The target is a hemerythrin domain-containing protein from Roseobacteraceae, possibly just one domain of it.

Target sequence: MTDLSTQSLHDLNIDEASRPKAPKVSAATDMHRRQGRQLAAIHRHYLMEMAQIGAVLARIEARDTPPEHLKKIVLSLDMAENFRAFGSLCGRECQVLKFHHDIEGSDMFPRIEAAGGGKFREVVAKLLSEHEVVHELIIRLGRAADALADDPGEANFVQAATTYRKLEEVVRSHFGYEETELAEAIGYYLGAI

Starting minibinder sequence: LSEYYAFFDEILDKKYKEGKSIKDAIKEYEKKHGVTPRSKKLFDVLYKNQKFVEFMYLERKNR

Computed backbone of the complex, before any changes:
Amino acid sequence: MTDLSTQSLHDLNIDEASRPKAPKVSAATDMHRRQGRQLAAIHRHYLMEMAQIGAVLARIEARDTPPEHLKKIVLSLDMAENFRAFGSLCGRECQVLKFHHDIEGSDMFPRIEAAGGGKFREVVAKLLSEHEVVHELIIRLGRAADALADDPGEANFVQAATTYRKLEEVVRSHFGYEETELAEAIGYYLGAI
Amino acid sequence: LSEYYAFFDEILDKKYKEGKSIKDAIKEYEKKHGVTPRSKKLFDVLYKNQKFVEFMYLERKNR
């Protein structure tokens, strides 16, 4: 396993050019494809929540917020509450994503591999490798959020915001790939999920 | 995803409504539904995400 913990934030990327294509499921109907696209609705909801937080971060950056005002905003975020509830100041969004990926890796993807007779192995392997990048970014966001809560300031804010934007970028690309390649198989083999 | 939440809720109901440990709740689940490789993997997911899954359970039940 590649140790992603030693790579720079800029180098934590998904290689989109190397993404295999899923085989078609010739027996799948439009109903199956619609059922599989329910995954896209789940992903869209998650991405909308991320975008709301991203917009808040962007407004803070654009206003050139003075340190005293930034300190108030950071302290008003529920980061300390998230630490008490979840053991991480990364917050609810990181936990939702981790849970989502654990379900996929432990149940959904193996079921597709088995039902597809191994034909989806390459796509599943690529998606799981992308999960590793997402997981590292979740860890780094948690650390950046902890640092910001302990010492609210511009440098720590920029680090947290930059890490957050990287996570959002990677997650958006990852969800798009999963939806494009697996919606048909999900609907056909797994049905409504 | 609703089937995954129903699966976890059946286990967590035994903890929060009946006072049982998660370990004992899982034993009762297996006695009722049988032991499968799939359920074993989902128990592992529950343990890996325990604080989050329990938090979401309590949010839904406390409304």

All structures and binding effects described here come from computation rather than experiment.

The first design, F8L+F52Y+M56V, is predicted to impair binding severely. In the parent, here the starting minibinder, F8 on helix 1 rests against target F99 and I103, whereas leucine only grazes F99. On helix 3, Y52 keeps the contacts of F52 with target F86, Q95, V96 and F99, and V56 gives up a faint touch on target R92. Elsewhere, the salt bridge from binder E3 to target R111 and the hydrogen bond from binder N49 to target K98 disappear. Thinner hydrophobic cover or a poorly accommodated hydroxyl could contribute, but the replacements cannot be judged separately.

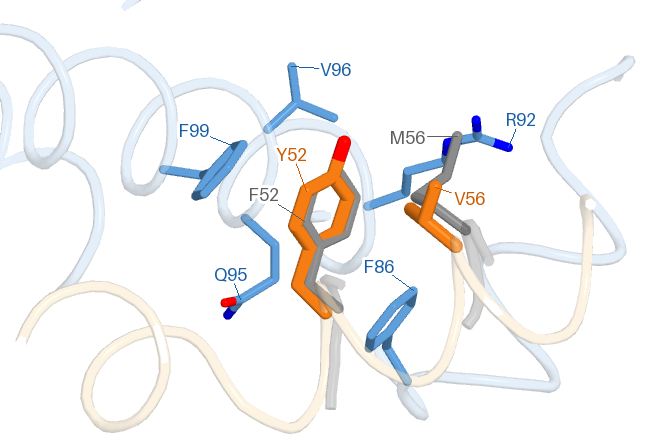
F52Y and M56V beside target F86, R92, Q95, V96 and F99, with old side chains gray, new ones orange and target residues blue. These views use one predicted model apiece and draw its polar contacts as dashes; the discussion ignores those that don't recur across predictions.

F8L+F52L+E59H is also predicted to be very harmful, and yields no reliable model of the complex. It removes the binder rings that meet target F99 from helices 1 and 3, along with the salt bridge from E59 to target R92. Losing both rings at once may leave too little to seat the binder.

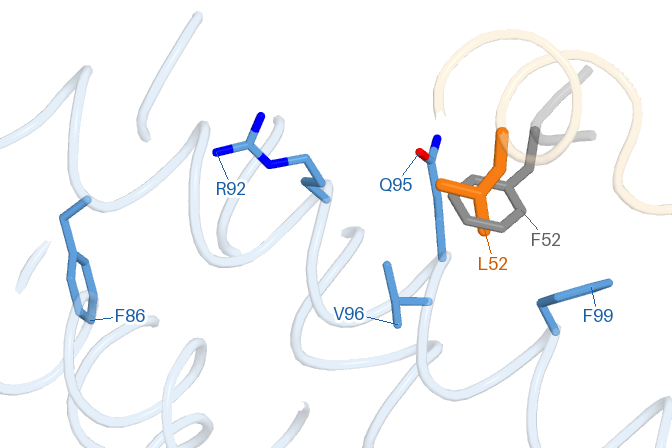
F52L with target F86, R92, Q95, V96 and F99.

With K48W+N49Y+F55L, predicted binding suffers badly and the binder finds no convincing placement. In the parent, K48 makes a backbone hydrogen bond with target K98, N49 hydrogen-bonds to K98 and D102 while touching F99, and F55 lies on target A85 and F86. Bulky aromatics probably fit poorly where a compact amide serves polar partners, although the smaller residue at 55 may share the blame.

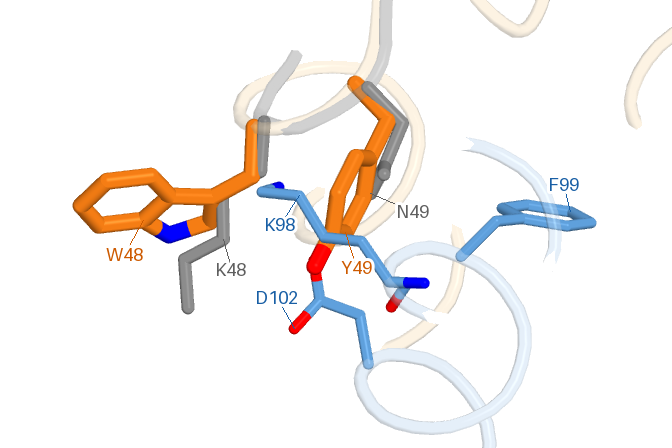
N49Y and K48W near target K98, F99 and D102, with the variant laid onto the parent's pose.

R38N+S39Q+L46F, all on helix 3, is predicted to be strongly harmful and leaves the binding mode uncertain. Binder R38 lies against target D107 and forms a salt bridge with it, which a short, neutral asparagine cannot reproduce. Neither S39 nor L46 contacts the target consistently, so their replacements might act through the binder's own packing.

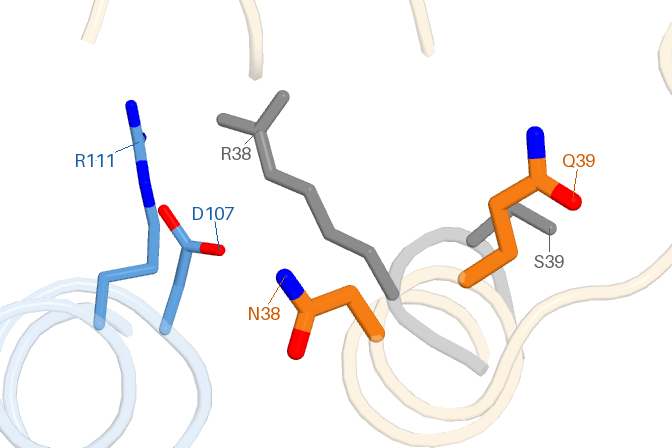
R38N and S39Q with target D107 and R111.

F8I+F52L+E59A is predicted to impair binding heavily, again without a trustworthy complex. Alanine cannot pair with target R92, and the aliphatic residues at 8 and 52 offer target F99 less surface than the rings did. Because these positions change together, the result does not show that each needs its original residue.

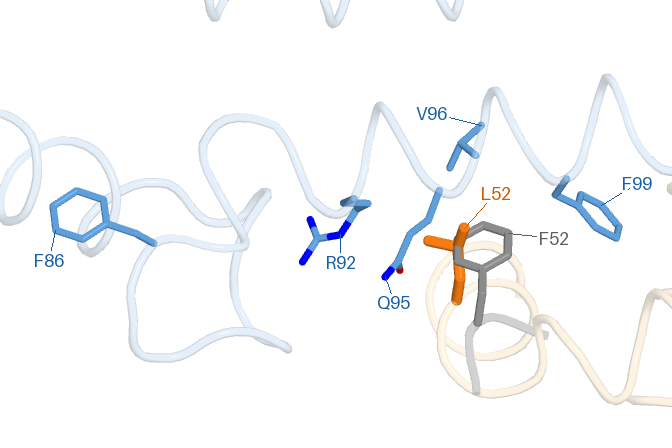
F52L beside target F86, R92, Q95, V96 and F99.

The single replacement K41P is predicted to be harmless, with no real gain. Proline touches target S106 just as lysine does, suggesting that this contact needs no charge. Binder F8 and V45 slip off target I103, and F52 off target F86, at little apparent cost. Proline usually disturbs helices, but may be tolerated this early in helix 3. The parent keeps K41.

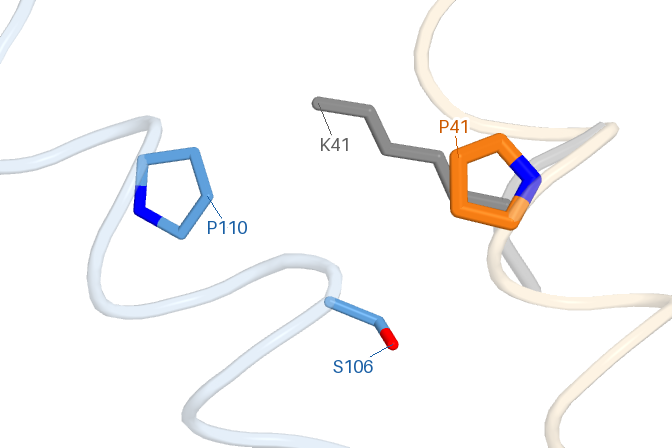
K41P with target S106 and P110.

R38F on its own is predicted to be very harmful, and no dependable pose emerges. Phenylalanine offers bulk but cannot form the salt bridge to target D107. It also removes a positive charge close to target R111, so I infer that the arginine's attraction to D107 is worth more than that repulsion costs.

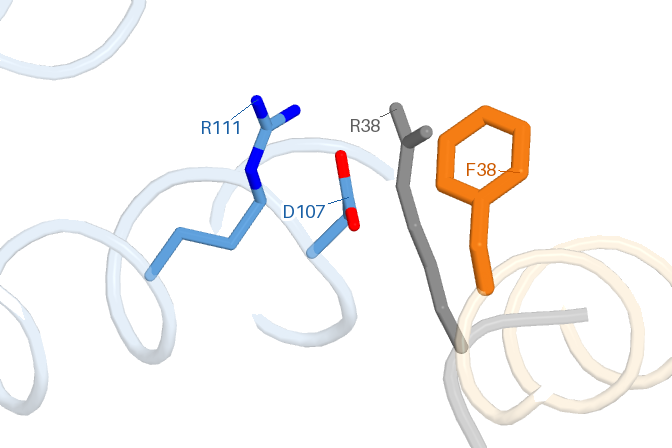
R38F next to target D107 and R111.

V45Y is likewise predicted to impair binding sharply, leaving the complex poorly defined. Binder V45 sits in the middle of the contact face of helix 3, against target F99, D102 and I103. A tyrosine is probably too large for that space and would hold the helices apart.

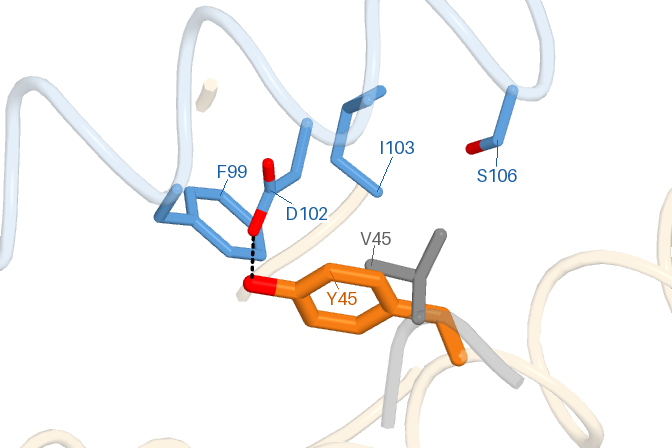
V45Y among target F99, D102, I103 and S106.

For M56E, the predicted effect is neutral. Binder M56 only brushes target R92, and glutamate turns that into a salt bridge. However, binder E59 loses its own bridge to R92, and F52 loses contact with target F86. One acidic partner seems simply to displace another, and M56 is retained.

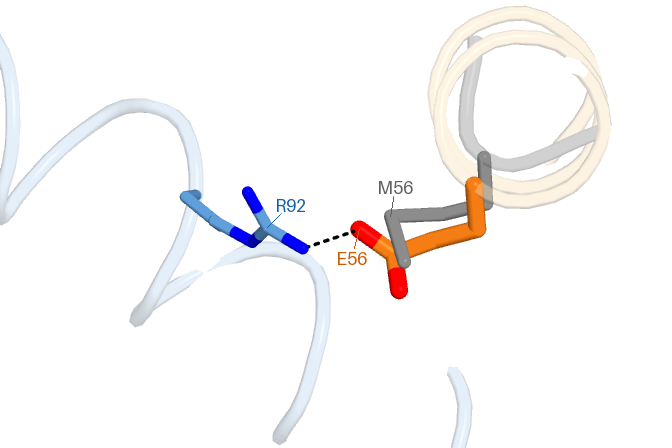
M56E with target R92.

Y5Q+R38Q+K51F is predicted to do substantial harm, with no credible arrangement of the two chains. It takes the Y5 ring away from target F99 and removes the charge that pairs R38 with target D107. Binder K51 only skims target A85 and F86, and a phenylalanine there does not rescue the design. The loss of R38 is a plausible cause, given R38F, but is not isolated here.

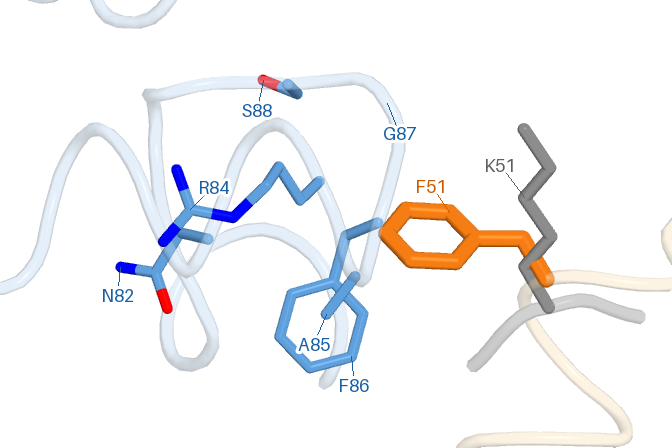
K51F near target R84, A85, F86 and G87, with the variant superimposed on the parent's pose.

L1Q+E3D+K48R is predicted to be harmless, leaving binding about where it was. R48 keeps the backbone hydrogen bond with target K98 and adds a salt bridge to D102 and a hydrogen bond to S106. At the binder's N-terminus, Q1 loses the packing of L1 on target I42 and its backbone hydrogen bond with I193, while the shorter D3 no longer bridges to target R111. Binder F8 and V45 also leave target I103. Gains and losses may cancel, and none of these replacements is carried forward.

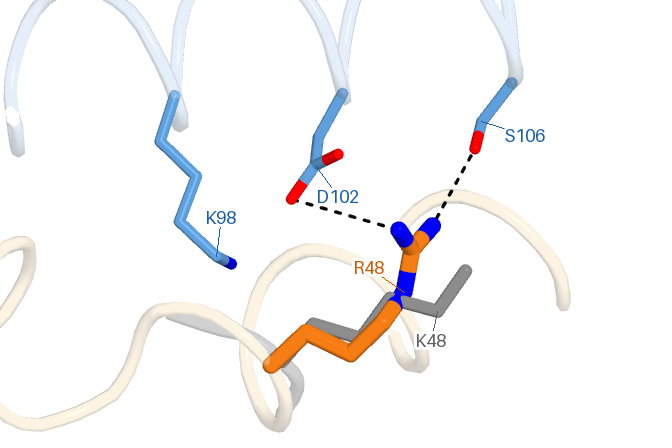
K48R with target K98, D102 and S106.

F52I is predicted to improve binding. Isoleucine keeps the contacts with target Q95 and V96 but gives up F86 and F99, and binder M56 now settles against F99. Binder V45 loses target I103, and K48 its backbone bond with target K98. The contacts alone do not explain the gain, though a compact, branched side chain may let this end of helix 3 sit more comfortably. Position 52 evidently needs no ring, and the earlier F52L designs carried other replacements, so leucine remains untested by itself. This design becomes the parent.

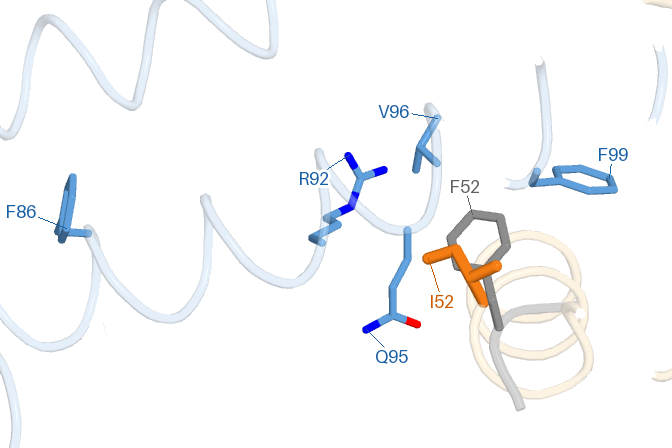
F52I with target F86, R92, Q95, V96 and F99.

On this new parent, L1M+Y4L+L42E is predicted to be severely harmful, and the binder has no reliable position. Binder Y4 lies on target I103 and D107 and hydrogen-bonds to D107, a bond that a leucine side chain cannot make. Binder L42 also rests on D107, so glutamate would put acid against acid. Either seems a likelier culprit than the conservative L1M, beside target I42.

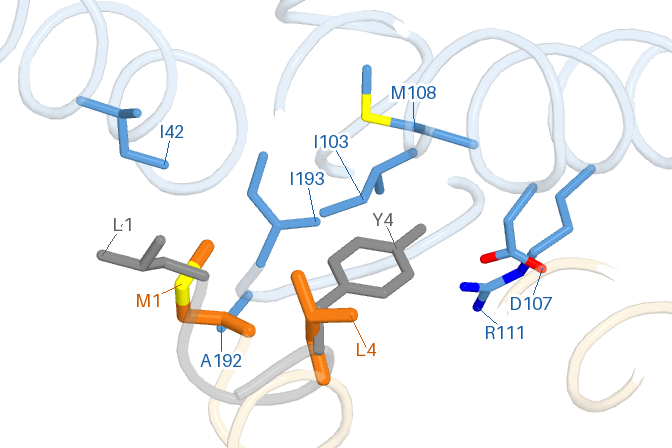
L1M and Y4L near target I42, I103, D107 and I193, with the variant placed on the parent's pose.

Y4W+Y5W+E59R is predicted to be helpful. W4 retains the contact with target I103 and the hydrogen bond to D107, and extends onto M108 and I193. W5 lies firmly against target F99, which Y5 only grazes in this parent. Binder E3 also gains contact with target I193, and M56 with target V96. R59, by contrast, trades a salt bridge for a like charge near target R92. The broader indole rings plausibly supply the gain, with R59 merely tolerated, but no design separates them. All three replacements pass into the parent.

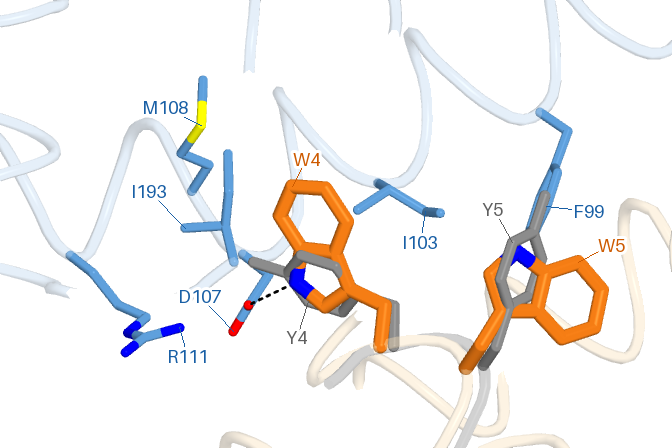
Y4W and Y5W with target F99, I103, D107, M108 and I193.

L42Y+F55Y+M56L is predicted to impair binding greatly. Y42 loses the hold that leucine has on target D107, and L56 keeps target F99 but not V96. Binder F55 by now lies against target R92, and tyrosine adds a hydrogen bond there. On helix 1, W4 shifts onto D107 and away from target M108 and I193, and E3 also leaves I193. New contacts from binder L1 to target I103 and from K41 to the S106 backbone do not compensate. The loss of hydrophobic packing may be what matters, and the parent stands.

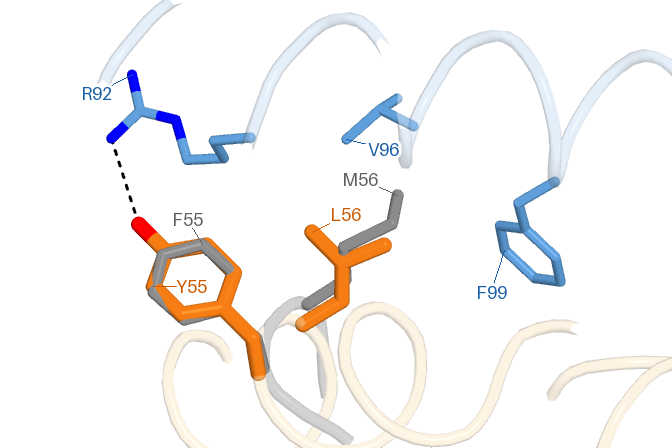
F55Y and M56L with target R92, V96 and F99.

The best design overall is therefore Y4W+Y5W+F52I+E59R, which is predicted to bind far better than the starting minibinder and has a confidently modelled interface.

Final sequence: LSEWWAFFDEILDKKYKEGKSIKDAIKEYEKKHGVTPRSKKLFDVLYKNQKIVEFMYLRRKNR

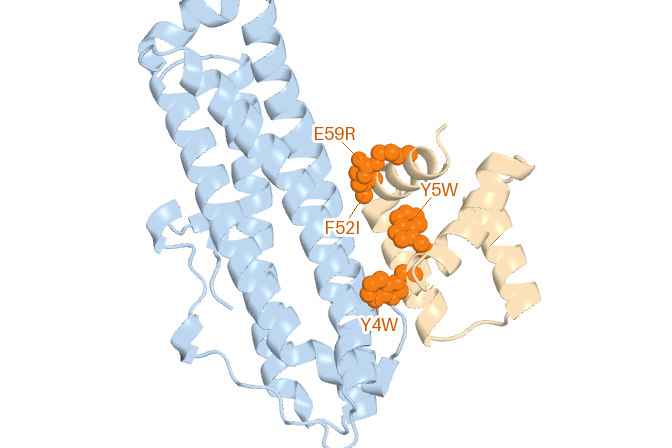
The whole final complex, with the target pale blue, the binder pale orange and the side chains that differ from the start as orange spheres.

The predictions favor a binder that covers the hydrophobic strip of target V96, F99 and I103 and continues to M108 and I193. On helix 1, that means large aromatics: W4, which also donates a hydrogen bond to target D107, with W5 and F8 against F99. On helix 3, it means a small valine at 45, isoleucine at 52 against target Q95 and V96, and V53 and M56 continuing the nonpolar face. The favored polar partners are R38 for target D107, N49 for K98 and D102, and E3 for R111, though the evidence is direct only for R38. Positions 41, 48 and 59 appear more forgiving, and a salt bridge to target R92 seems dispensable.

The clearest things to avoid are an aromatic at 45 and the loss of the positive charge at 38. Replacements tested only in combination also argue for caution about shrinking the rings at 4, 5 and 8, crowding 49, or putting an acid or a ring at 42.